Designing a minibinder against a cyanovirin-N domain-containing protein

The target is a cyanovirin-N domain-containing protein from Sordariomycetes, and the sequence shown may be only one domain of it.

Target sequence: MKSLTAVALLAASANVLAASDFSVTCIDEAVDPKTQVLTANCDTGDGKGTLKATSLDLDDCFAYTDNKIVLSRRGNFSQFCDDCHLYYLPDPYWPRLLAWVNCTCIGAADEVAVNIDWGIENNFGTLRC

Starting binder sequence: GKIRPSASLIKRNGLYILYLQIFEQKDDEIILIDEVSFVSSNKEEVLKSAFEKIKYYRKLYEQ

Modelled complex:
């Protein structure tokens, strides 16, 4: 858990966890640029800090439409995008980072990025969308 | 219900274009309730605009 980057002050903002931002309660996040599978070790919510290894195929979460990667169940965006890399951008209002993915996609002159943190949750140690 | 934002960001000709869709999840249904783009030469500006829109809808729909 990135609990210490989300210091005790964020404990008073439990609403952050309710916002489905998986990276708040997961660590060691990675996206395989060839398979677009997200992996992480995520807090199971047992109160003991137990982490569970979990994976999520981002093709189950996103589609590529009109030169944008958008939230869509079983959207199979990897049919049109590859070379995806996980990176982080700061939240302008909270002392935390949010996960983004940047890919090379057919028909786009520049790389296309999507926020994956808002679309993916840690459900008791299991990533889902 | 629960707000599910979808944010896509591209950079073109020195401009950042953020495409934001706001969905509400009710049970197993996801319904699009707003759709907007933000454009600026400053990346932080489009991110802020998106976050403000998301905070607005979360406050309105999630209590």
């Amino acid at each position: 858990m990135k609990s210490l980057t989300a210091v005790a002050l964020l404990a008073a903002s439990a609403n952050v966890l309710a916002a489905s931002d998986f990276s708040v309660t997961c660590i060691d996040e990675a996206v395989d640029p060839k398979t677009q599978v997200l992996t992480a070790n995520c807090d199971t919510g047992d109160g003991k800090g137990t982490l569970k290894a979990t994976s999520l195929d981002l093709d189950d979460c996103f589609a590529y439409t009109d030169n944008k990667i958008v939230l869509s169940r079983r959207g199979n965006f990897s049919q049109f995008c590859d070379d995806c890399h996980l990176y982080y951008l700061p939240d302008p209002y909270w002392p935390r980072l949010l996960a983004w993915v940047n890919c090379t996609c057919i028909g786009a002159a520049d790389e296309v990025a999507v926020n994956i943190d808002w679309g993916i949750e840690n459900n008791f140690g299991t990533l889902r969308c | 219900g629960k707000i599910r934002p979808s944010a896509s960001l591209i950079k073109r000709n020195g401009l950042y274009i953020l495409y934001l869709q706001i969905f509400e999840q009710k049970d197993d249904e996801i319904i699009l309730i707003d759709e907007v783009s933000f454009v600026s030469s400053n990346k932080e500006e489009v991110l802020k605009s998106a976050f403000e829109k998301i905070k607005y809808y979360r406050k309105l729909y999630e209590q």

Every structure and every binding effect described here is a computer prediction; none has been measured in a laboratory.

Take the starting binder as the template, to be replaced whenever a mutant is predicted to do better. Is its predicted binding impaired by K2R + A7G, two mutations on the first strand? Not at all; it's enhanced, and this mutant becomes the template. In the model, K2 forms a salt bridge with the target's E121, and R2 keeps it, though it also comes near the like-charged R128 of the target. A7 packs on the target's W118 and shares a backbone-to-backbone H-bond with N115; G7 gives up the packing and keeps the H-bond. The contacts don't explain the gain, and the two mutations can't be credited separately.

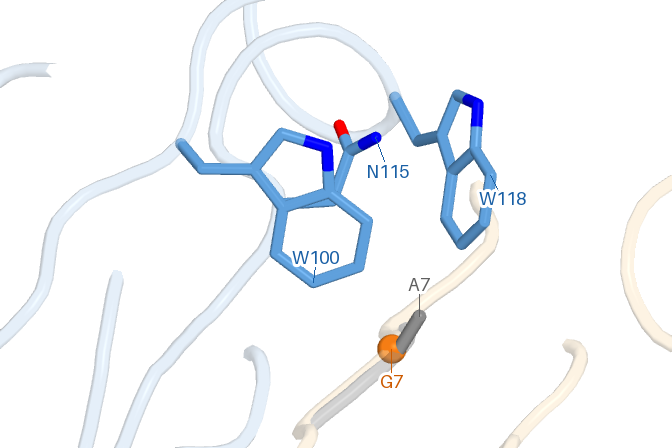
A7G on the binder's first strand, with the target's W100, N115 and W118; the old side chain is gray, the new one orange and the target's residues blue. Each close-up shows one of several predicted models, with close polar atoms joined by dashes; some don't hold up in repeat predictions, and the text doesn't count them.

What does R4N + P5L, on the same strand, do to the binder's predicted affinity for the target? It lowers it by a large margin, so the template stays. In the template, R4 makes only light contact with the target's L71, W118 and G119, while P5 packs on W118. The mutant's modelled placement is too uncertain for its new contacts to be read. N4 is shorter than arginine and carries no charge, whereas L5 is still hydrophobic, but nothing here shows which mutation does the damage.

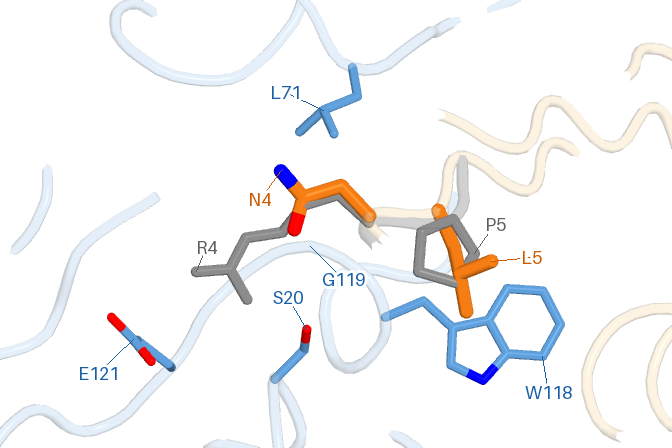
R4N + P5L on the first strand, with the target's S20, L71, W118, G119 and E121.

Is predicted binding gained or reduced with D28G, in a loop of the binder? Reduced, and the template is kept. D28 lightly touches the target's R73, and G28 has no lasting contact with the target at all. The likely reason is charge: aspartate is negative and R73 positive, and glycine has no side chain with which to replace that attraction.

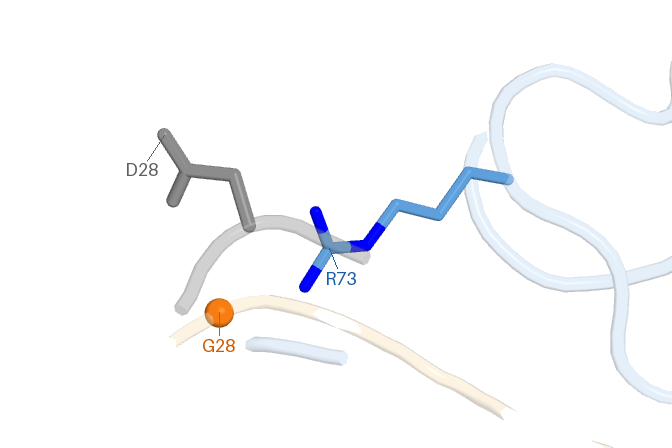
D28G in a binder loop, with the target's R73.

Is predicted binding to the target enhanced by the R58K variant, near the end of the binder's helix? No, it's diminished, and the template doesn't change. R58 makes an H-bond to the target's S20. K58 is also positively charged, yet it settles into no stable contact with the target. So a positive charge alone appears not to be enough here; the H-bonding group of arginine seems to matter too.

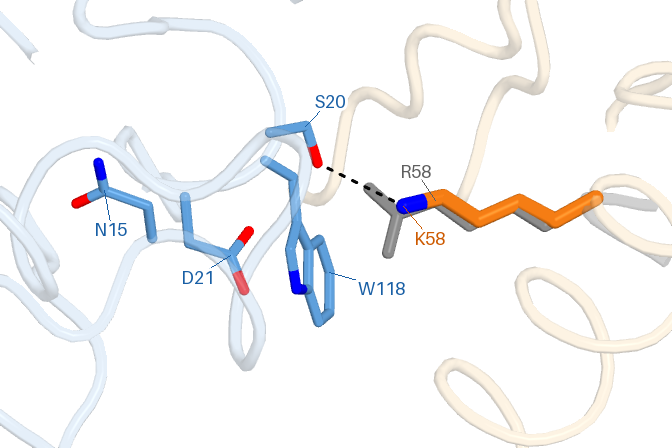
R58K on the helix, with the target's N15, S20, D21 and W118.

Is predicted binding impaired by F51M, in the middle of the helix? No, it's strongly enhanced, and M51 enters the template. F51 packs on the target's D91, P92, Y93, L98 and W118; M51 holds on to P92, Y93 and W118. Elsewhere, the binder's Q25 gains an H-bond to the target's R73, I30 packs on L71 and K55 packs on Y93, while R2 loses its salt bridge with E121. One plausible reason is that methionine, flexible and still hydrophobic, settles more easily among these target side chains than a rigid aromatic ring does.

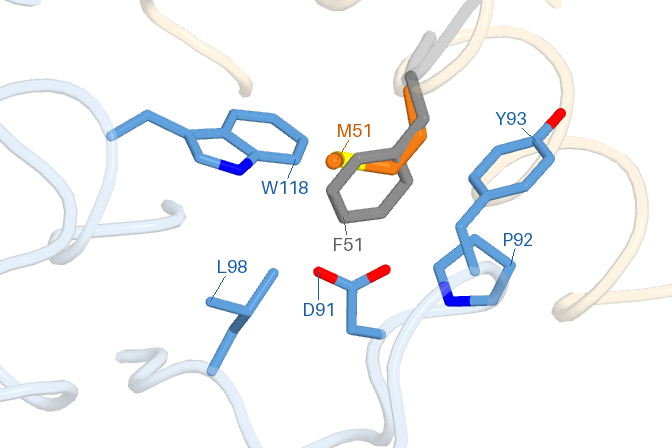
F51M on the helix, with the target's D91, P92, Y93, L98 and W118.

What does I10V, on the first strand, do to the predicted affinity? It lowers it, so I10 stays in the template. Both side chains pack on the target's V112, so the main contact survives. Around it, though, the binder's Y19 lets go of the target's V70, and L20 lets go of W118. Valine is hydrophobic like isoleucine but smaller, and the lost bulk may be what loosens the fit.

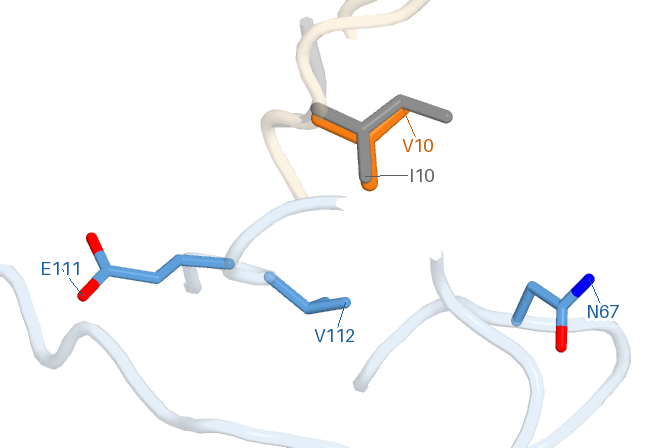
I10V on the first strand, with the target's N67, E111 and V112.

Is predicted binding gained or reduced with Y19T + Q25E, both on the second strand? Reduced, and heavily; the template stands. Y19 packs on the target's K68 and V70, while T19 reaches only K68. Q25 has an H-bond to the target's R73, and E25 replaces it with salt bridges to R73 and R128. R2 regains its salt bridge with E121, but K55 loses Y93 and R58 loses its salt bridge with D21. New salt bridges evidently don't rescue this mutant in the prediction. The smaller side chain at position 19 may contribute to the loss, but the pair can't be separated.

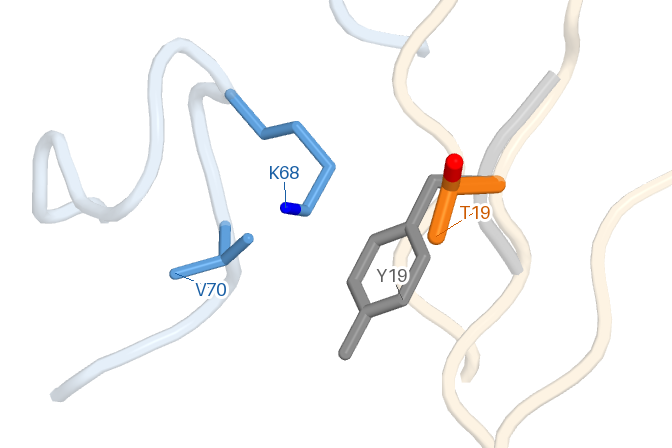
Y19T on the second strand, with the target's K68 and V70.

Is predicted binding to the target enhanced by the Y19T + L47I variant, which joins a strand mutation to one on the helix? No, it's greatly diminished, and the template remains. T19 again keeps the target's K68 and loses V70. L47 packs on the target's L89 and W100; I47 keeps both and adds P92. Other contacts appear as well: R2 with E121, Q21 with V70 and A50 with W118. Contacts alone therefore don't account for so large a loss, and neither mutation can be singled out.

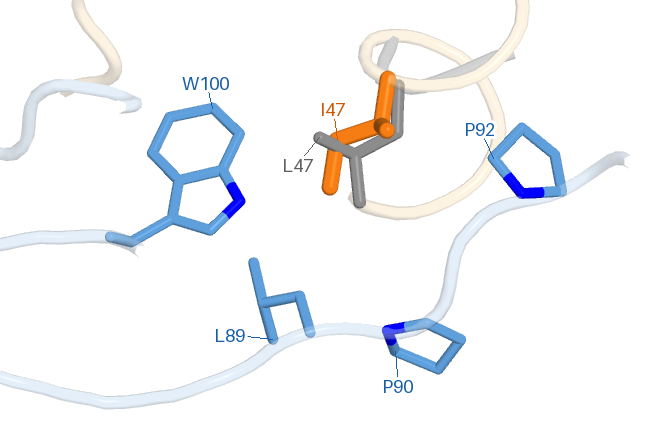
L47I on the helix, with the target's L89, P90, P92 and W100.

Is predicted binding impaired by D28G, now that the template carries M51? Yes, severely, and D28 is retained. In this template D28 makes a backbone H-bond to the target's R73, and G28 has no steady contact with the target. The binder's Q25 also loses its H-bond to R73 and I30 its packing on L71, although R2 recovers its salt bridge with E121. Glycine is the most flexible residue, so it may hold this loop less firmly near R73.

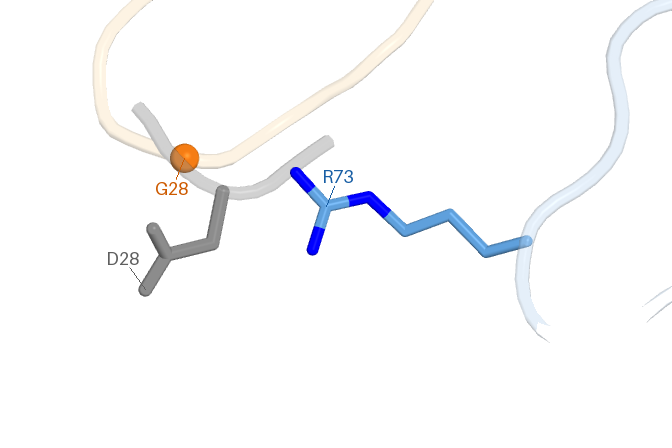
D28G in the binder loop, in the template with M51, with the target's R73.

What does R58F, on the helix, do to the predicted affinity? It lowers it greatly, leaving the template as it was. Here R58 has an H-bond to the target's S20 and a salt bridge with D21, despite sitting close to the like-charged R96. The mutant has no confidently modelled placement, so what F58 does can't be read. What is certain is that phenylalanine has no charge to offer D21 and no side-chain group to H-bond with S20, which probably counts against it.

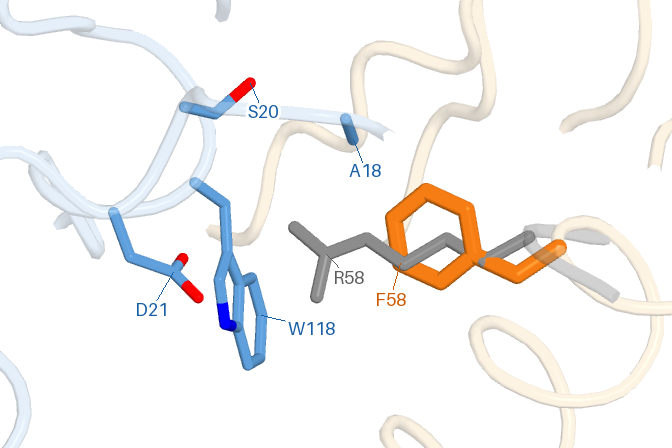
R58F on the helix, with the target's A18, S20, D21 and W118.

Is predicted binding gained or reduced with I10S + R58Q, one mutation on the first strand and one on the helix? Reduced, so the template is unchanged. I10 packs on the target's V112, but S10 only brushes E111. R58 loses its H-bond to S20 and its salt bridge with D21, and Q58 finds no stable contact in their place. R4 gains packing on L71, while L20, Q25 and I30 lose their contacts with W118, R73 and L71. A small polar serine is a poor match for hydrophobic V112, but how much of the loss belongs to each mutation is unknown.

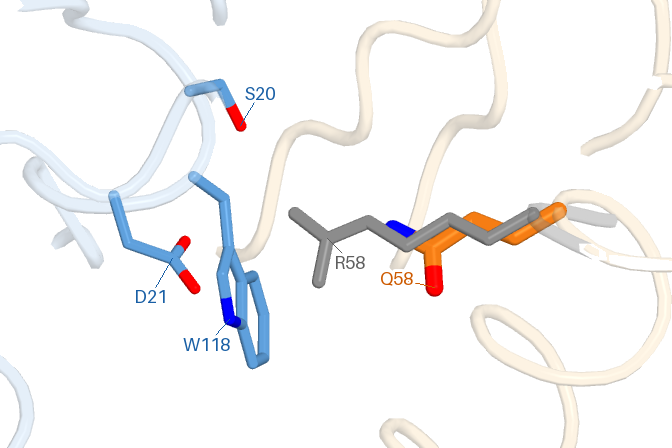
R58Q on the helix, with the target's S20, D21 and W118.

Is predicted binding to the target enhanced by the I10F variant? No, it's essentially unaltered, and the template keeps I10. The contact itself changes: I10 packs on the target's V112, F10 on K68 instead. The binder's Q25 loses its H-bond to R73 and I30 its packing on L71. F10 is large and hydrophobic, and its new packing on K68 may offset what is lost.

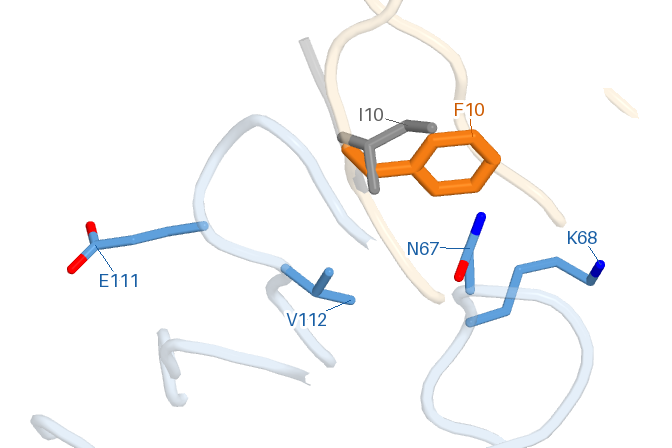
I10F on the first strand, with the target's N67, K68, E111 and V112.

Is predicted binding impaired by L9M, also on the first strand? Not at all; it's enhanced, and M9 joins the template. L9 and M9 do the same things in the model: each packs on the target's W100 and shares a backbone-to-backbone H-bond with A113. Elsewhere, the binder's R12 gains a salt bridge with the target's D110. Methionine's longer, unbranched side chain may simply lie better against the broad face of W100.

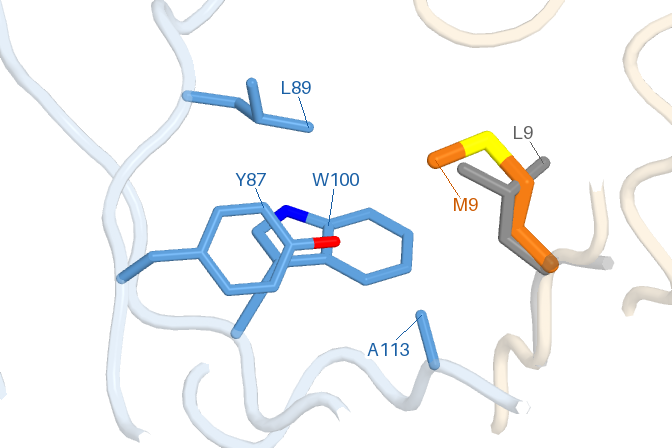
L9M on the first strand, with the target's Y87, L89, W100 and A113.

What does M9I, at that same position, do to the predicted affinity? It lowers it drastically, so M9 stays. M9 packs on the target's W100 and has its backbone H-bond with A113, but the mutant's placement is not predicted with confidence, so I9 can't be assigned any contacts. Isoleucine is just as greasy as leucine, so the problem is probably shape: it branches right next to the backbone, where methionine and leucine don't.

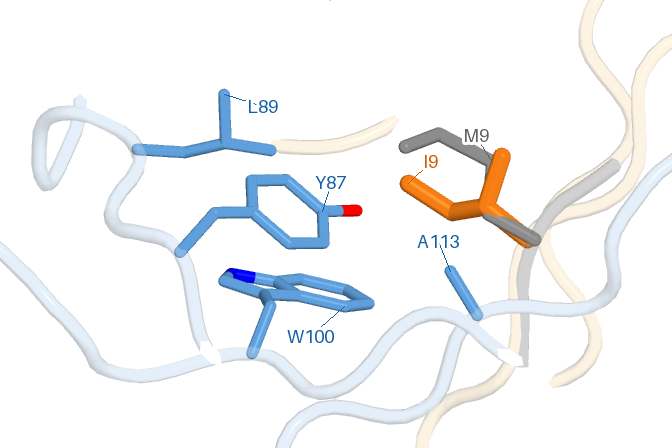
M9I on the first strand, with the target's Y87, L89, W100 and A113.

Is predicted binding gained or reduced with P5V, on the first strand? Neither; it's about the same, and the template keeps P5. Both side chains pack on the target's W118, and V5 adds a backbone-to-backbone H-bond with that residue. The extra H-bond brings no predicted benefit. Proline and valine are both compact and hydrophobic, which may be why one can stand in for the other against W118.

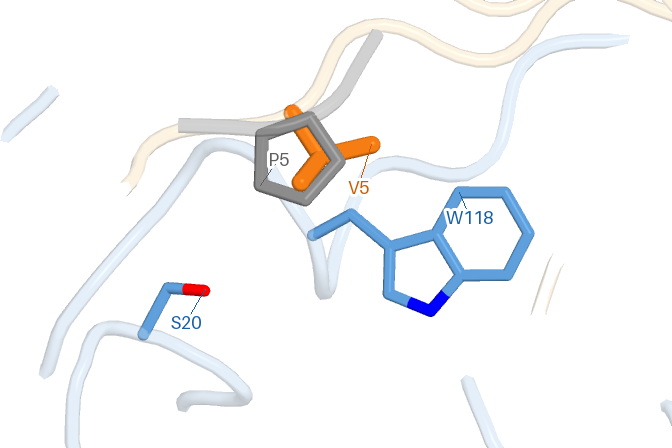
P5V on the first strand, with the target's S20 and W118.

Is predicted binding to the target enhanced by the Y19T + Q21F variant, with both mutations on the second strand? Yes, enhanced, and the pair passes into the template. T19 keeps the target's K68 and loses V70, as before. Q21 barely reaches V70, whereas F21 packs on both K68 and V70. The binder's F23 also gains packing on V70, though R58 loses its salt bridge with D21. It seems that the aromatic side chain is moved rather than removed: F21 takes over the surface that Y19 had covered.

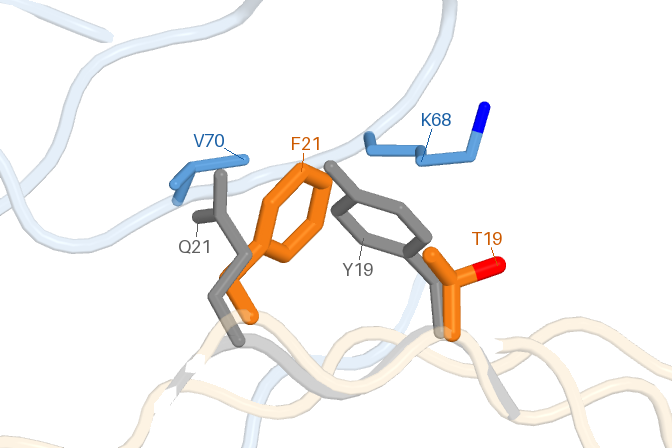
Y19T + Q21F on the second strand, with the target's K68 and V70.

Is predicted binding impaired by L15K + D28G, on the second strand and in the loop? No, it's preserved at about the same level, and the template isn't replaced. Neither L15 nor K15 has a steady contact with the target. In this template D28 has none either, and nor does G28. With no contact at stake at either position, a small effect is unsurprising.

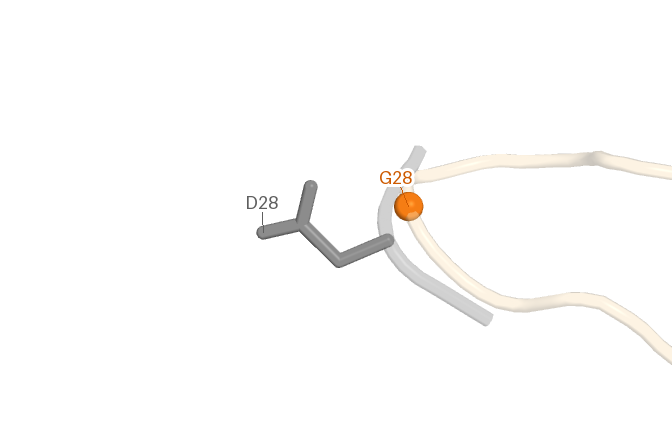
D28G in the binder loop, in the template with F21, where no target residue is close enough to be drawn.

What does Y57N, late in the helix, do to the predicted affinity? Nothing meaningful; it holds steady, and Y57 is kept. Neither Y57 nor N57 makes a steady contact with the target. Going from a large aromatic residue to a small polar one is a major change in chemistry, but here it seems to happen away from the interface.

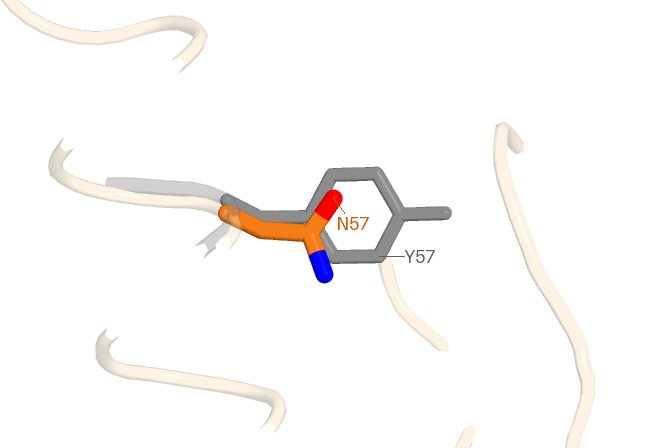
Y57N on the helix, where no target residue is close enough to be drawn.

The best design overall is therefore the template carrying K2R, A7G, L9M, Y19T, Q21F and F51M. It is predicted to bind far better than the starting binder, with a confidently modelled interface.

Final binder sequence: GRIRPSGSMIKRNGLYILTLFIFEQKDDEIILIDEVSFVSSNKEEVLKSAMEKIKYYRKLYEQ

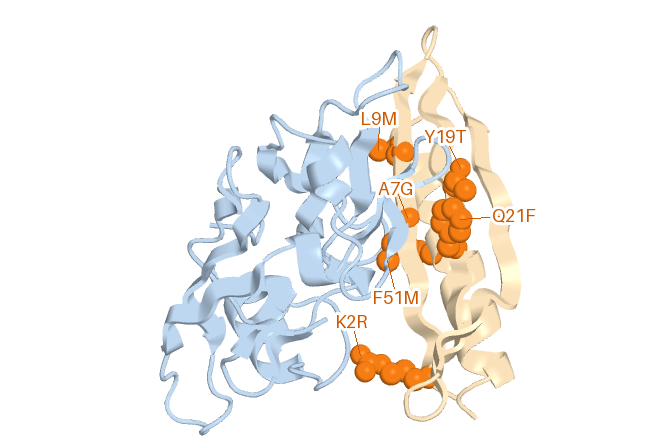
The whole final complex, with the target pale blue, the binder pale orange and the side chains that differ from the start shown as orange spheres.

What does this target want from a binder? The predictions favor a first strand that lies along the target's backbone with well-chosen side chains. Position 9, against the target's W100, wants a long, unbranched hydrophobic residue: methionine is favored over leucine, and isoleucine is to be avoided. Position 10 wants hydrophobic bulk, as isoleucine or phenylalanine; valine does worse, and serine did worse alongside R58Q. Position 5 accepts proline or valine against W118, while leucine was tried only with R4N and remains unsettled. Position 2 can be lysine or arginine facing E121, but that salt bridge comes and goes without deciding the outcome.

On the second strand, the target's K68 and V70 favor an aromatic residue. F21 fills that role when position 19 is threonine; Y19T without F21 fared badly, though always beside another mutation. On the helix, position 51 favors flexible methionine over phenylalanine near P92, Y93 and W118. Leucine at 47 packs on L89 and W100, and its swap to isoleucine was never tested alone.

Arginine at 58 is favored over lysine or phenylalanine, and glutamine did worse alongside I10S. All of those tests came before F21, however, and R58 has no confident contact in the final model. D28 is likewise worth keeping while it touches R73, but glycine there cost nothing once that contact was gone, at least alongside L15K. The broader advice is to match hydrophobic shape first, and not to expect an added H-bond or salt bridge to improve predicted binding by itself.